# Mutating a nanobody against a PilT domain protein

The target, a PilT domain protein from Leptospiraceae: MTYLLDTRALIWFLTEPKKISGKTMKRLLMPETSVYFSSISFWEISLKFSIGKLNLKGGGPDSLLEAAKEQGFKFITVSEQDALGFANVPRHIHSDPFDRMLIWQAVSRGLTLVSAEAQLSEYQALGLKWVW

The starting binder, a 113-residue nanobody: DVQLQASGGGSVQAGGSLRLSCVASQNLSEKYFLGWYRQVPGSQRERVALIKAEYIVYAGSVEGRFTISRDNAKNSIYLQMNNLKPEDSAVYYCRASYRKSYWGQGTQVTVSS

Structure prediction before any mutation:
Amino acid sequence: MTYLLDTRALIWFLTEPKKISGKTMKRLLMPETSVYFSSISFWEISLKFSIGKLNLKGGGPDSLLEAAKEQGFKFITVSEQDALGFANVPRHIHSDPFDRMLIWQAVSRGLTLVSAEAQLSEYQALGLKWVW
Amino acid sequence: DVQLQASGGGSVQAGGSLRLSCVASQNLSEKYFLGWYRQVPGSQRERVALIKAEYIVYAGSVEGRFTISRDNAKNSIYLQMNNLKPEDSAVYYCRASYRKSYWGQGTQVTVSS
């Protein structure tokens, strides 16, 4: 199974793992699982940290990046195809460009998005797979 | 830096039991991966058991026979190994990781038939 963490799931896994559901944590810890995280999540983290809208314990965004890599998660960047293609994600459902990019990256790469977000069923026609 | 001291290895006949212990030099919070790995001669080091917060995963080859646990008051993790088989013979290493990996020095387990 191949997963992409959304930003909230990534932060929770790394800093507050008790907030991850038991079902989701079991999926992420299975040895045959590949878990990805996106540079767009770190852009969001850095932005929100810099403006005081994100409280991180024990260091800043750099420390989270080190932890994500050390815990075996695979990093993906925003490609030219991502930058152009995220516009395929309908804005009227989600206006947040970080979420729209993560949804597109999951769809375009065939990854299952790990997200506690309530409104993902509307992306099923786009080909989104998700779990929580 | 975290220092890990592993102990409890030894020689035992097949079907026997051993309990490995690993003591950390400081408290390890729930965000750490804590685990036991083993290395069989001629092979790469493999994960045997992993714990993060309340969640535990075992390698298929040891599931049902081995139990990982932690004691936060003693800064310790344990591996209870039951119904040991000759193929369980290896050097066992404890690991703690968050931003870095810290490894114990290893403890030899030898299971004779």
């Amino acid at each position: 199974m191949t997963y992409l963490l959304d930003t909230r799931a990534l932060i929770w896994f790394l800093t507050e793992p008790k907030k991850i559901s038991g079902k989701t944590m079991k999926r992420l810890l299975m040895p045959e699982t590949s878990v990805y995280f996106s540079s767009i999540s770190f852009w969001e983290i850095s932005l929100k940290f810099s403006i005081g809208k994100l409280n991180l314990k024990g260091g800043g965004p750099d420390s989270l990046l080190e932890a994500a890599k050390e815990q075996g998660f695979k990093f993906i960047t925003v490609s030219e195809q991502d930058a152009l293609g995220f516009a395929n994600v309908p804005r009227h459902i989600h206006s947040d460009p970080f979420d729209r990019m993560l949804i597109w990256q999951a769809v375009s790469r065939g990854l299952t998005l790990v997200s506690a977000e309530a409104q993902l069923s509307e992306y099923q026609a786009l080909g989104l797979k998700w779990v929580w | 830096d975290v220092q890990l001291q592993a102990s409890g290895g030894g020689s035992v006949q097949a079907g026997g039991s051993l309990r490995l212990s690993c003591v950390a030099s400081q408290n390890l919070s729930e965000k750490y991966f804590l685990g036991w790995y083993r290395q069989v001669p001629g092979s790469q080091r493999e994960r045997v058991a992993l714990i993060k917060a309340e969640y535990i995963v075992y390698a298929g080859s040891v599931e049902g026979r081995f139990t990982i646990s932690r004691d936060n008051a003693k800064n310790s993790i344990y591996l209870q190994m039951n119904n040991l088989k000759p193929e369980d013979s290896a050097v066992y290493y404890c690991r703690a990781s968050y931003r870095k990996s810290y490894w114990g020095q290893g403890t030899q387990v030898t299971v004779s038939s």

The site is mostly helical. Target Phe13, Leu14, Pro17, Met25 and Leu29 offer a nonpolar surface, mainly to the binder's CDR1 and CDR2 loops, while CDR3 meets a more polar helix bearing Glu66, Ala67, Glu70 and Gln71. Numbering is sequential along each chain, not by an antibody scheme. All structures and outcomes here come from computation, and no affinity has been measured.

## Step 1: glutamate 30 to aspartate

Problem: Binder Glu30, in CDR1, rests against target Pro17 and Lys18 and forms a salt bridge with that lysine. What does shortening it to aspartate do?

Solution: The modelled interaction stays about the same, so the starting design remains the running best. Asp30 keeps the salt bridge but loses the packing, which apparently adds little here.

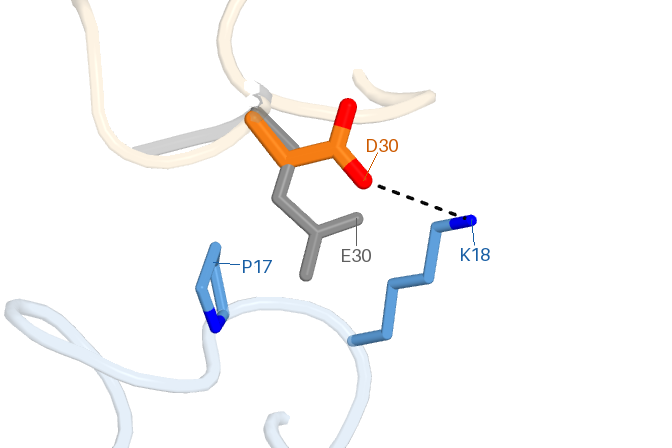
Glutamate 30 to aspartate beside target Pro17 and Lys18, with the old side chain gray, the new one orange and target residues blue. Throughout, dashed lines are the polar contacts of just the one model drawn; the discussion ignores those that don't recur across predictions.

## Step 2: isoleucine 56 to alanine

Problem: Binder Ile56, in CDR2, has no steady contact with the target. What follows from trimming it to alanine?

Solution: The modelled interaction gets stronger, and Ala56 enters the running best. The alanine makes no steady contact either, so the contacts do not explain the gain. An indirect effect on the loop is possible.

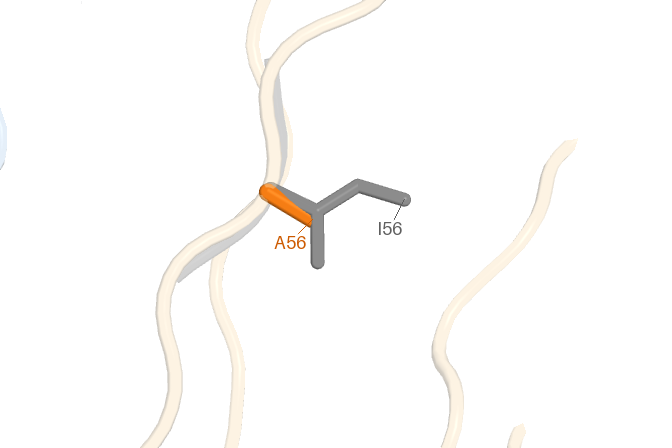
Isoleucine 56 to alanine, with no target residue close enough to draw.

## Step 3: lysine 52 to glutamate, valine 57 to threonine

Problem: In CDR2, binder Lys52 lies against target Phe13 and Pro17 and hydrogen-bonds to Gln71 and the Phe13 backbone. Binder Val57 touches target Leu29. How do glutamate at 52 and threonine at 57 fare together?

Solution: They make the modelled interaction much weaker and are dropped. The variant has no reliable predicted placement. Glutamate cannot donate lysine's hydrogen bonds, and threonine brings a hydroxyl to a nonpolar contact, so either could be responsible.

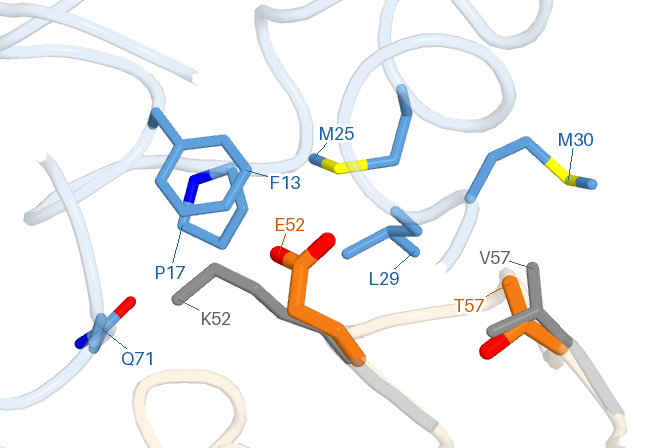
Lysine 52 to glutamate and valine 57 to threonine, overlaid on the earlier design's pose near target Phe13, Pro17, Leu29 and Gln71.

## Step 4: phenylalanine 33 to leucine, lysine 52 to arginine

Problem: Binder Phe33, in CDR1, sits against target Phe13, Leu29 and Gln71, while binder Lys52 contacts Phe13, Pro17 and Gln71. What happens with leucine at 33 and arginine at 52?

Solution: The modelled interaction weakens, and neither mutation is kept. Arg52 preserves the lysine's contacts and adds target Met25, but Leu33 no longer reaches Phe13. Losing that aromatic contact is a plausible cause, though the arginine's bulk could also matter.

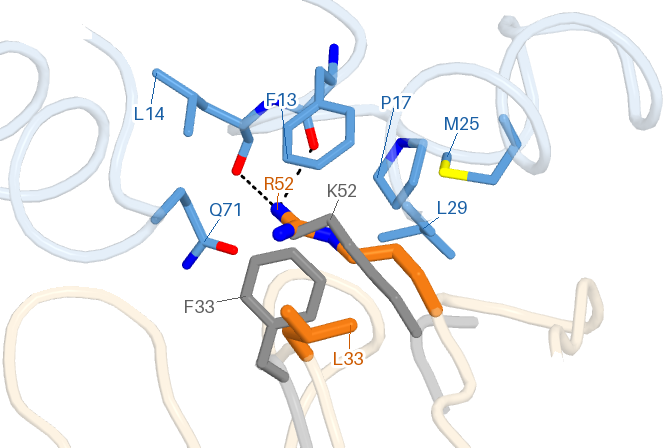
Phenylalanine 33 to leucine and lysine 52 to arginine among target Phe13, Met25, Leu29 and Gln71.

## Step 5: arginine 99 to phenylalanine

Problem: Binder Arg99, in CDR3, lies along target Ser63, Glu66 and Ala67 and forms a salt bridge with Glu66. How does phenylalanine compare?

Solution: A much weaker modelled interaction results, so Arg99 stays. Phe99 still touches Ser63 and Ala67 but loses Glu66. A neutral ring cannot pair with a carboxylate, which suggests that the charge matters here.

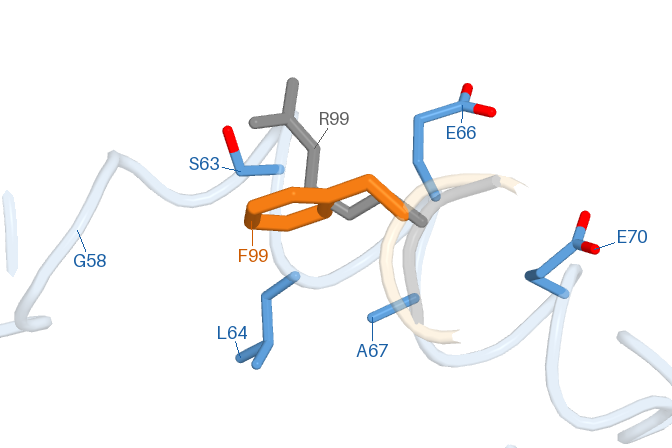
Arginine 99 to phenylalanine beside target Ser63, Glu66 and Ala67.

## Step 6: tyrosine 55 to phenylalanine

Problem: Binder Tyr55, in CDR2, covers target Gly22 and Met25. What is the effect of removing its hydroxyl to give phenylalanine?

Solution: The modelled interaction is essentially unchanged, and the running best keeps Tyr55. Phe55 covers the same residues, so the ring probably supplies the contact with little help from the hydroxyl.

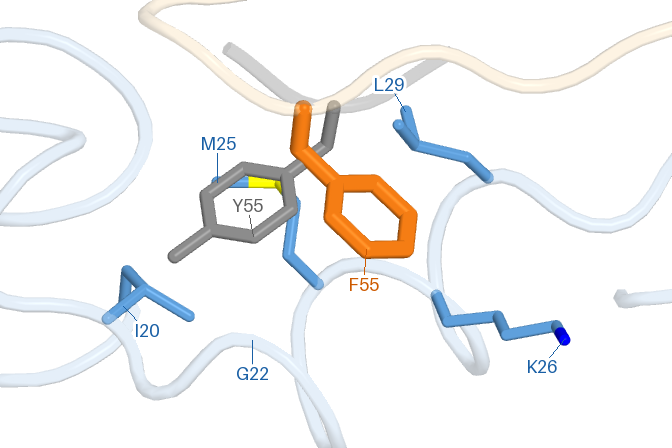
Tyrosine 55 to phenylalanine next to target Gly22 and Met25.

## Step 7: lysine 100 to arginine

Problem: Binder Lys100, in CDR3, only grazes target Glu70. What does arginine do in its place?

Solution: It strengthens the modelled interaction and joins Ala56 in the running best. Arg100 also just brushes Glu70, but contacts shift elsewhere. Binder Phe33 gains target Leu14, and binder Leu50 gains Leu29. Binder Lys52 adds a hydrogen bond to the Leu14 backbone while losing its Gln71 bond and Phe13 packing, and binder Tyr98 loses its bond to the Leu14 backbone. The benefit may come from this resettling.

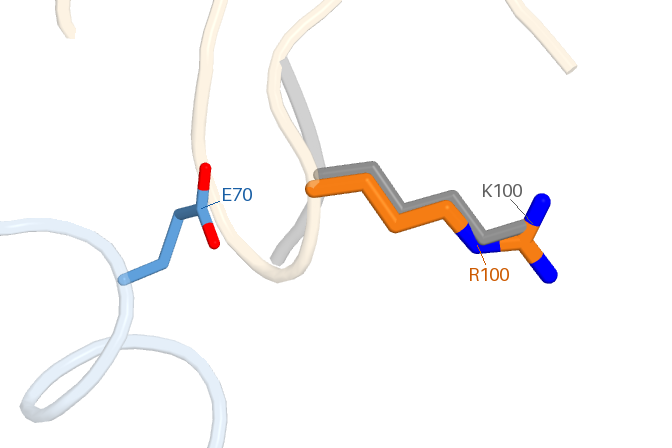
Lysine 100 to arginine near target Glu70.

## Step 8: serine 97 to lysine

Problem: Binder Ser97, in CDR3, hydrogen-bonds to target Gln71, close to Glu70. How does the interface respond to lysine here?

Solution: The modelled interaction becomes much weaker, and Ser97 is retained. Lys97 lies against Glu70 and bonds to its backbone without forming a salt bridge. Despite some gains elsewhere, binder Phe33 loses target Phe13, Leu14 and Gln71. The long side chain seems to disturb the surrounding fit.

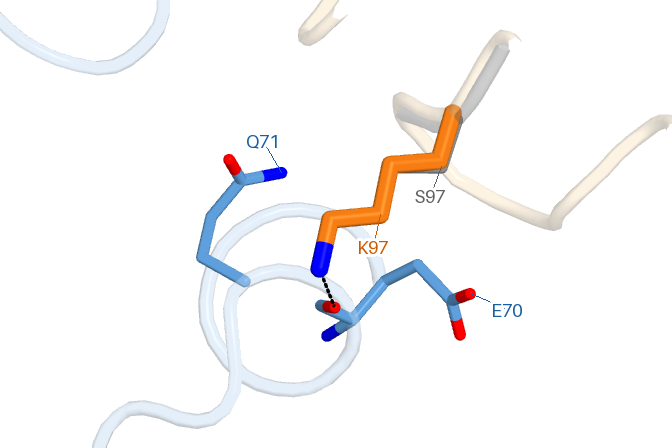
Serine 97 to lysine beside target Glu70 and Gln71.

## Step 9: glutamate 30 to isoleucine, lysine 31 to isoleucine

Problem: In CDR1, binder Glu30 touches target Pro17 and forms a salt bridge with Lys18. Binder Lys31 only skims target Leu14, Thr15 and Gly58. What if both become isoleucine?

Solution: The modelled interaction grows stronger, and both mutations pass into the running best. Ile30 rests on Pro17 and Lys18, and Ile31 settles against Thr15. Nonpolar packing appears to outweigh the lost salt bridge, although the credit cannot be divided between the two.

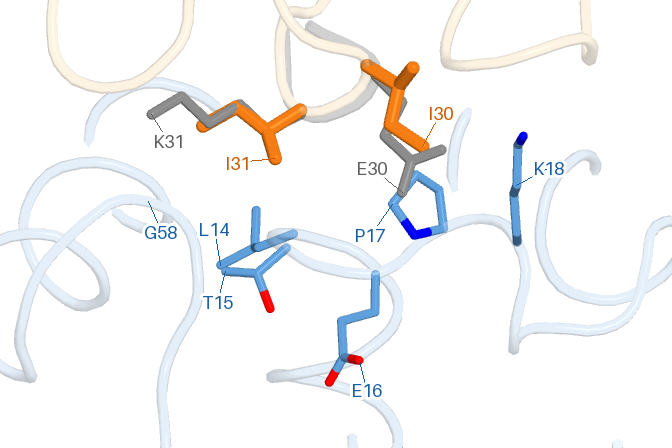
Glutamate 30 and lysine 31 to isoleucine near target Thr15, Pro17 and Lys18.

## Step 10: leucine 50 to phenylalanine

Problem: Binder Leu50, in CDR2, meets target Leu29. What comes of enlarging it to phenylalanine?

Solution: The modelled interaction weakens sharply, so Leu50 stays. Phe50 still meets Leu29, but binder Phe33 and Lys52 lose their packing against target Leu14, and framework Arg47 loses its hydrogen bond to the Leu29 backbone. The ring is probably too bulky to let its neighbors sit close.

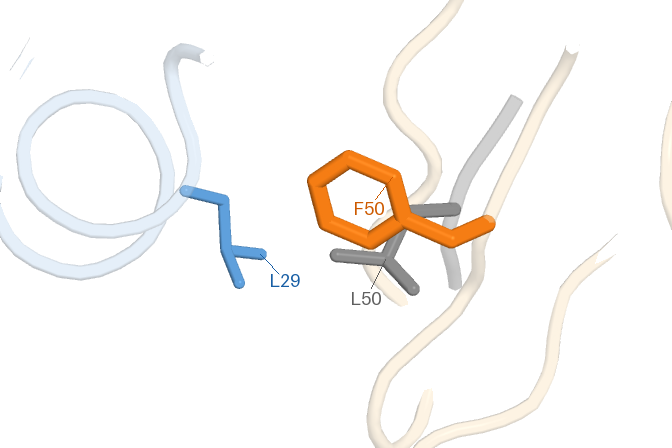
Leucine 50 to phenylalanine against target Leu29.

## Step 11: tyrosine 98 to leucine

Problem: Binder Tyr98, in CDR3, packs against target Leu14 and Ala67, and its backbone hydrogen-bonds to Gln71. How does leucine perform here?

Solution: With leucine the modelled interaction is much weaker, and the mutation is discarded. The backbone bond survives, but the side-chain packing disappears, and binder Lys52 stops packing against Leu14. Leucine is nonpolar but likely lacks the ring's reach and breadth.

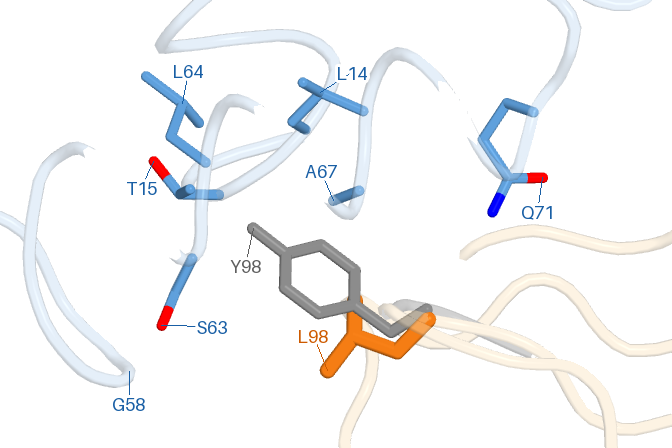
Tyrosine 98 to leucine near target Leu14, Ala67 and Gln71.

## Step 12: tyrosine 98 to arginine

Problem: Binder Tyr98 spans target Leu14 and Ala67, with its backbone bonded to Gln71. What changes with a long, charged arginine?

Solution: Again the modelled interaction is far weaker, and Tyr98 remains. Arg98 keeps only the backbone bond, while binder Lys52 and Val57 lose packing against target Leu14 and Lys26, respectively. Both replacements give up the same tyrosine contacts, suggesting that this spot suits an aromatic ring.

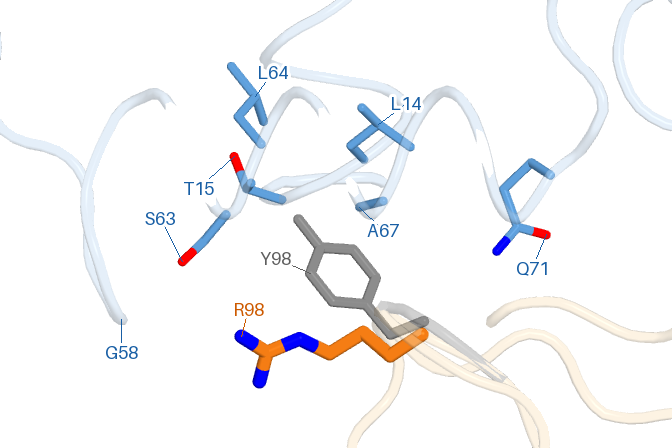
Tyrosine 98 to arginine near target Leu14, Ala67 and Gln71.

## Step 13: isoleucine 31 to proline

Problem: Binder Ile31, in CDR1, leans on target Thr15. What does proline do at this position?

Solution: The modelled interaction gets weaker, so Ile31 is kept. Pro31 makes only glancing contact with target Leu14. Binder Ile30 comes off Pro17 and Lys18, and binder Lys52 loses its bond to the Phe13 backbone. Proline restricts backbone geometry and may reshape the loop.

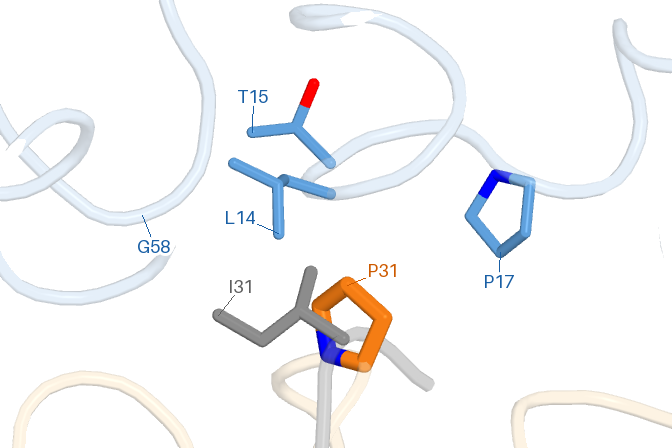
Isoleucine 31 to proline beside target Leu14, Thr15 and Pro17.

## Step 14: serine 97 to arginine

Problem: In the current running best, binder Ser97 makes only light contact with target Gln71. How does arginine fare here?

Solution: Arginine leaves the modelled interaction much weaker, and Ser97 stays. Arg97 touches target Glu70 without a salt bridge, while binder Leu50 loses Leu29 and binder Val57 loses Lys26. As with lysine, a long, positive side chain appears to disrupt packing elsewhere.

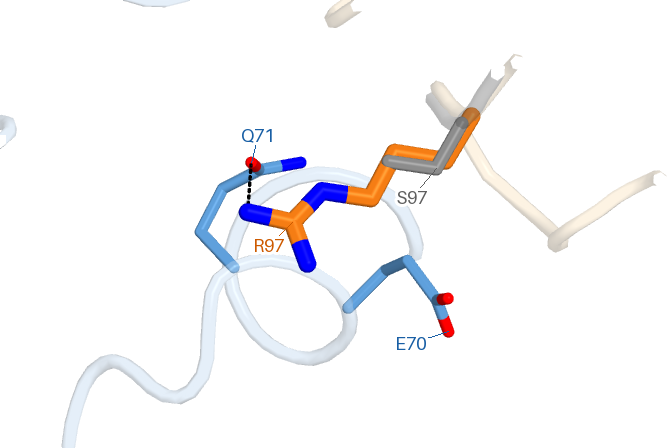
Serine 97 to arginine beside target Glu70 and Gln71.

## Step 15: arginine 95 to methionine

Problem: Binder Arg95, in CDR3, forms a salt bridge with target Glu70. What is the result of putting methionine there?

Solution: The modelled interaction weakens greatly, and Arg95 is retained. Met95 has no steady target contact, and binder Phe33 and Leu50 lose target Leu14 and Leu29, respectively. The salt bridge may help position the wider interface.

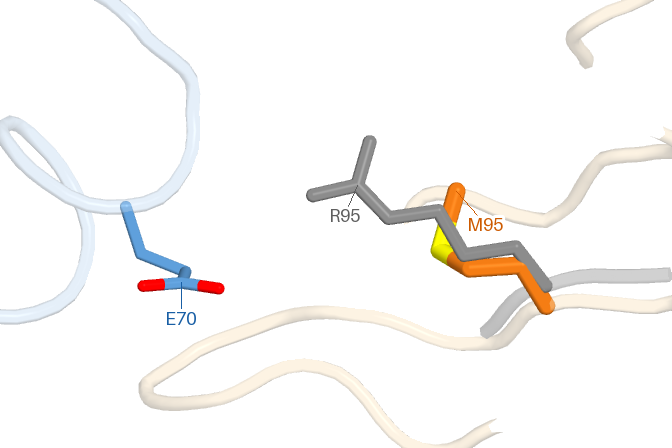
Arginine 95 to methionine near target Glu70.

## Step 16: tyrosine 55 to glycine, valine 57 to alanine

Problem: In CDR2, binder Tyr55 covers target Gly22 and Met25, and binder Val57 touches Lys26, Leu29 and Met30. What happens when they become glycine and alanine, respectively?

Solution: The pair gives a much weaker modelled interaction and is not carried forward. The prediction finds no dependable binding arrangement. Removing so much nonpolar surface is the likely cause, but the separate effects are unknown.

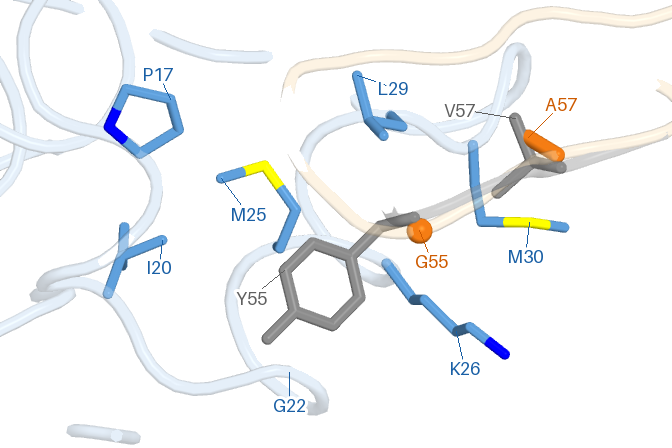
Tyrosine 55 to glycine and valine 57 to alanine, overlaid on the earlier design's pose near target Gly22, Met25, Lys26, Leu29 and Met30.

## The overall best design

The best design comes from step 9 and carries Ile30, Ile31, Ala56 and Arg100. Its modelled interaction is much stronger than the starting design's, and its interface is predicted with confidence.

Its sequence: DVQLQASGGGSVQAGGSLRLSCVASQNLSIIYFLGWYRQVPGSQRERVALIKAEYAVYAGSVEGRFTISRDNAKNSIYLQMNNLKPEDSAVYYCRASYRRSYWGQGTQVTVSS

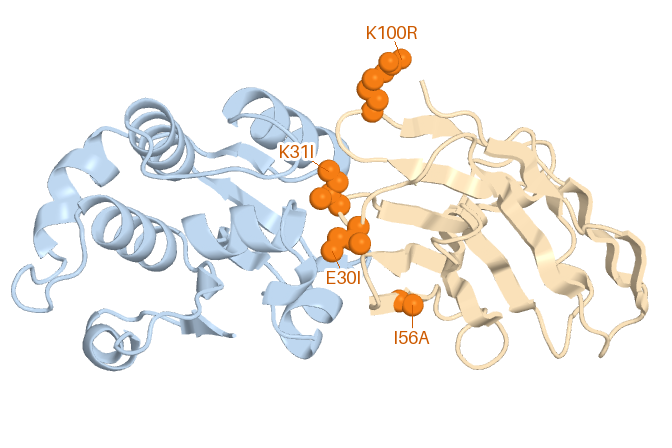
The whole final complex, with the target pale blue, the binder pale orange and side chains that differ from the start as orange spheres.

## What this target wants from a binder

On the target's acidic helix, the predictions favor binder Arg95 paired with Glu70 and Arg99 paired with Glu66. Between them, they favor a small serine at 97 and a tyrosine ring at 98 that reaches target Leu14 and Ala67.

Across the nonpolar surface, they favor well-fitted packing: isoleucines at binder 30 and 31 against target Pro17, Lys18 and Thr15, leucine at 50 against Leu29, and tyrosine or phenylalanine at 55 over Gly22 and Met25. Binder Phe33, Lys52 and Val57 also appear to carry the interface, though they are tested only in paired mutations. Ala56 and Arg100 are favored despite little or no direct contact.

The predictions argue against neutral replacements at 95 or 99, long positive side chains at 97, losing the ring at 98, extra bulk at 50, proline at 31, and shrinking 55 and 57 together.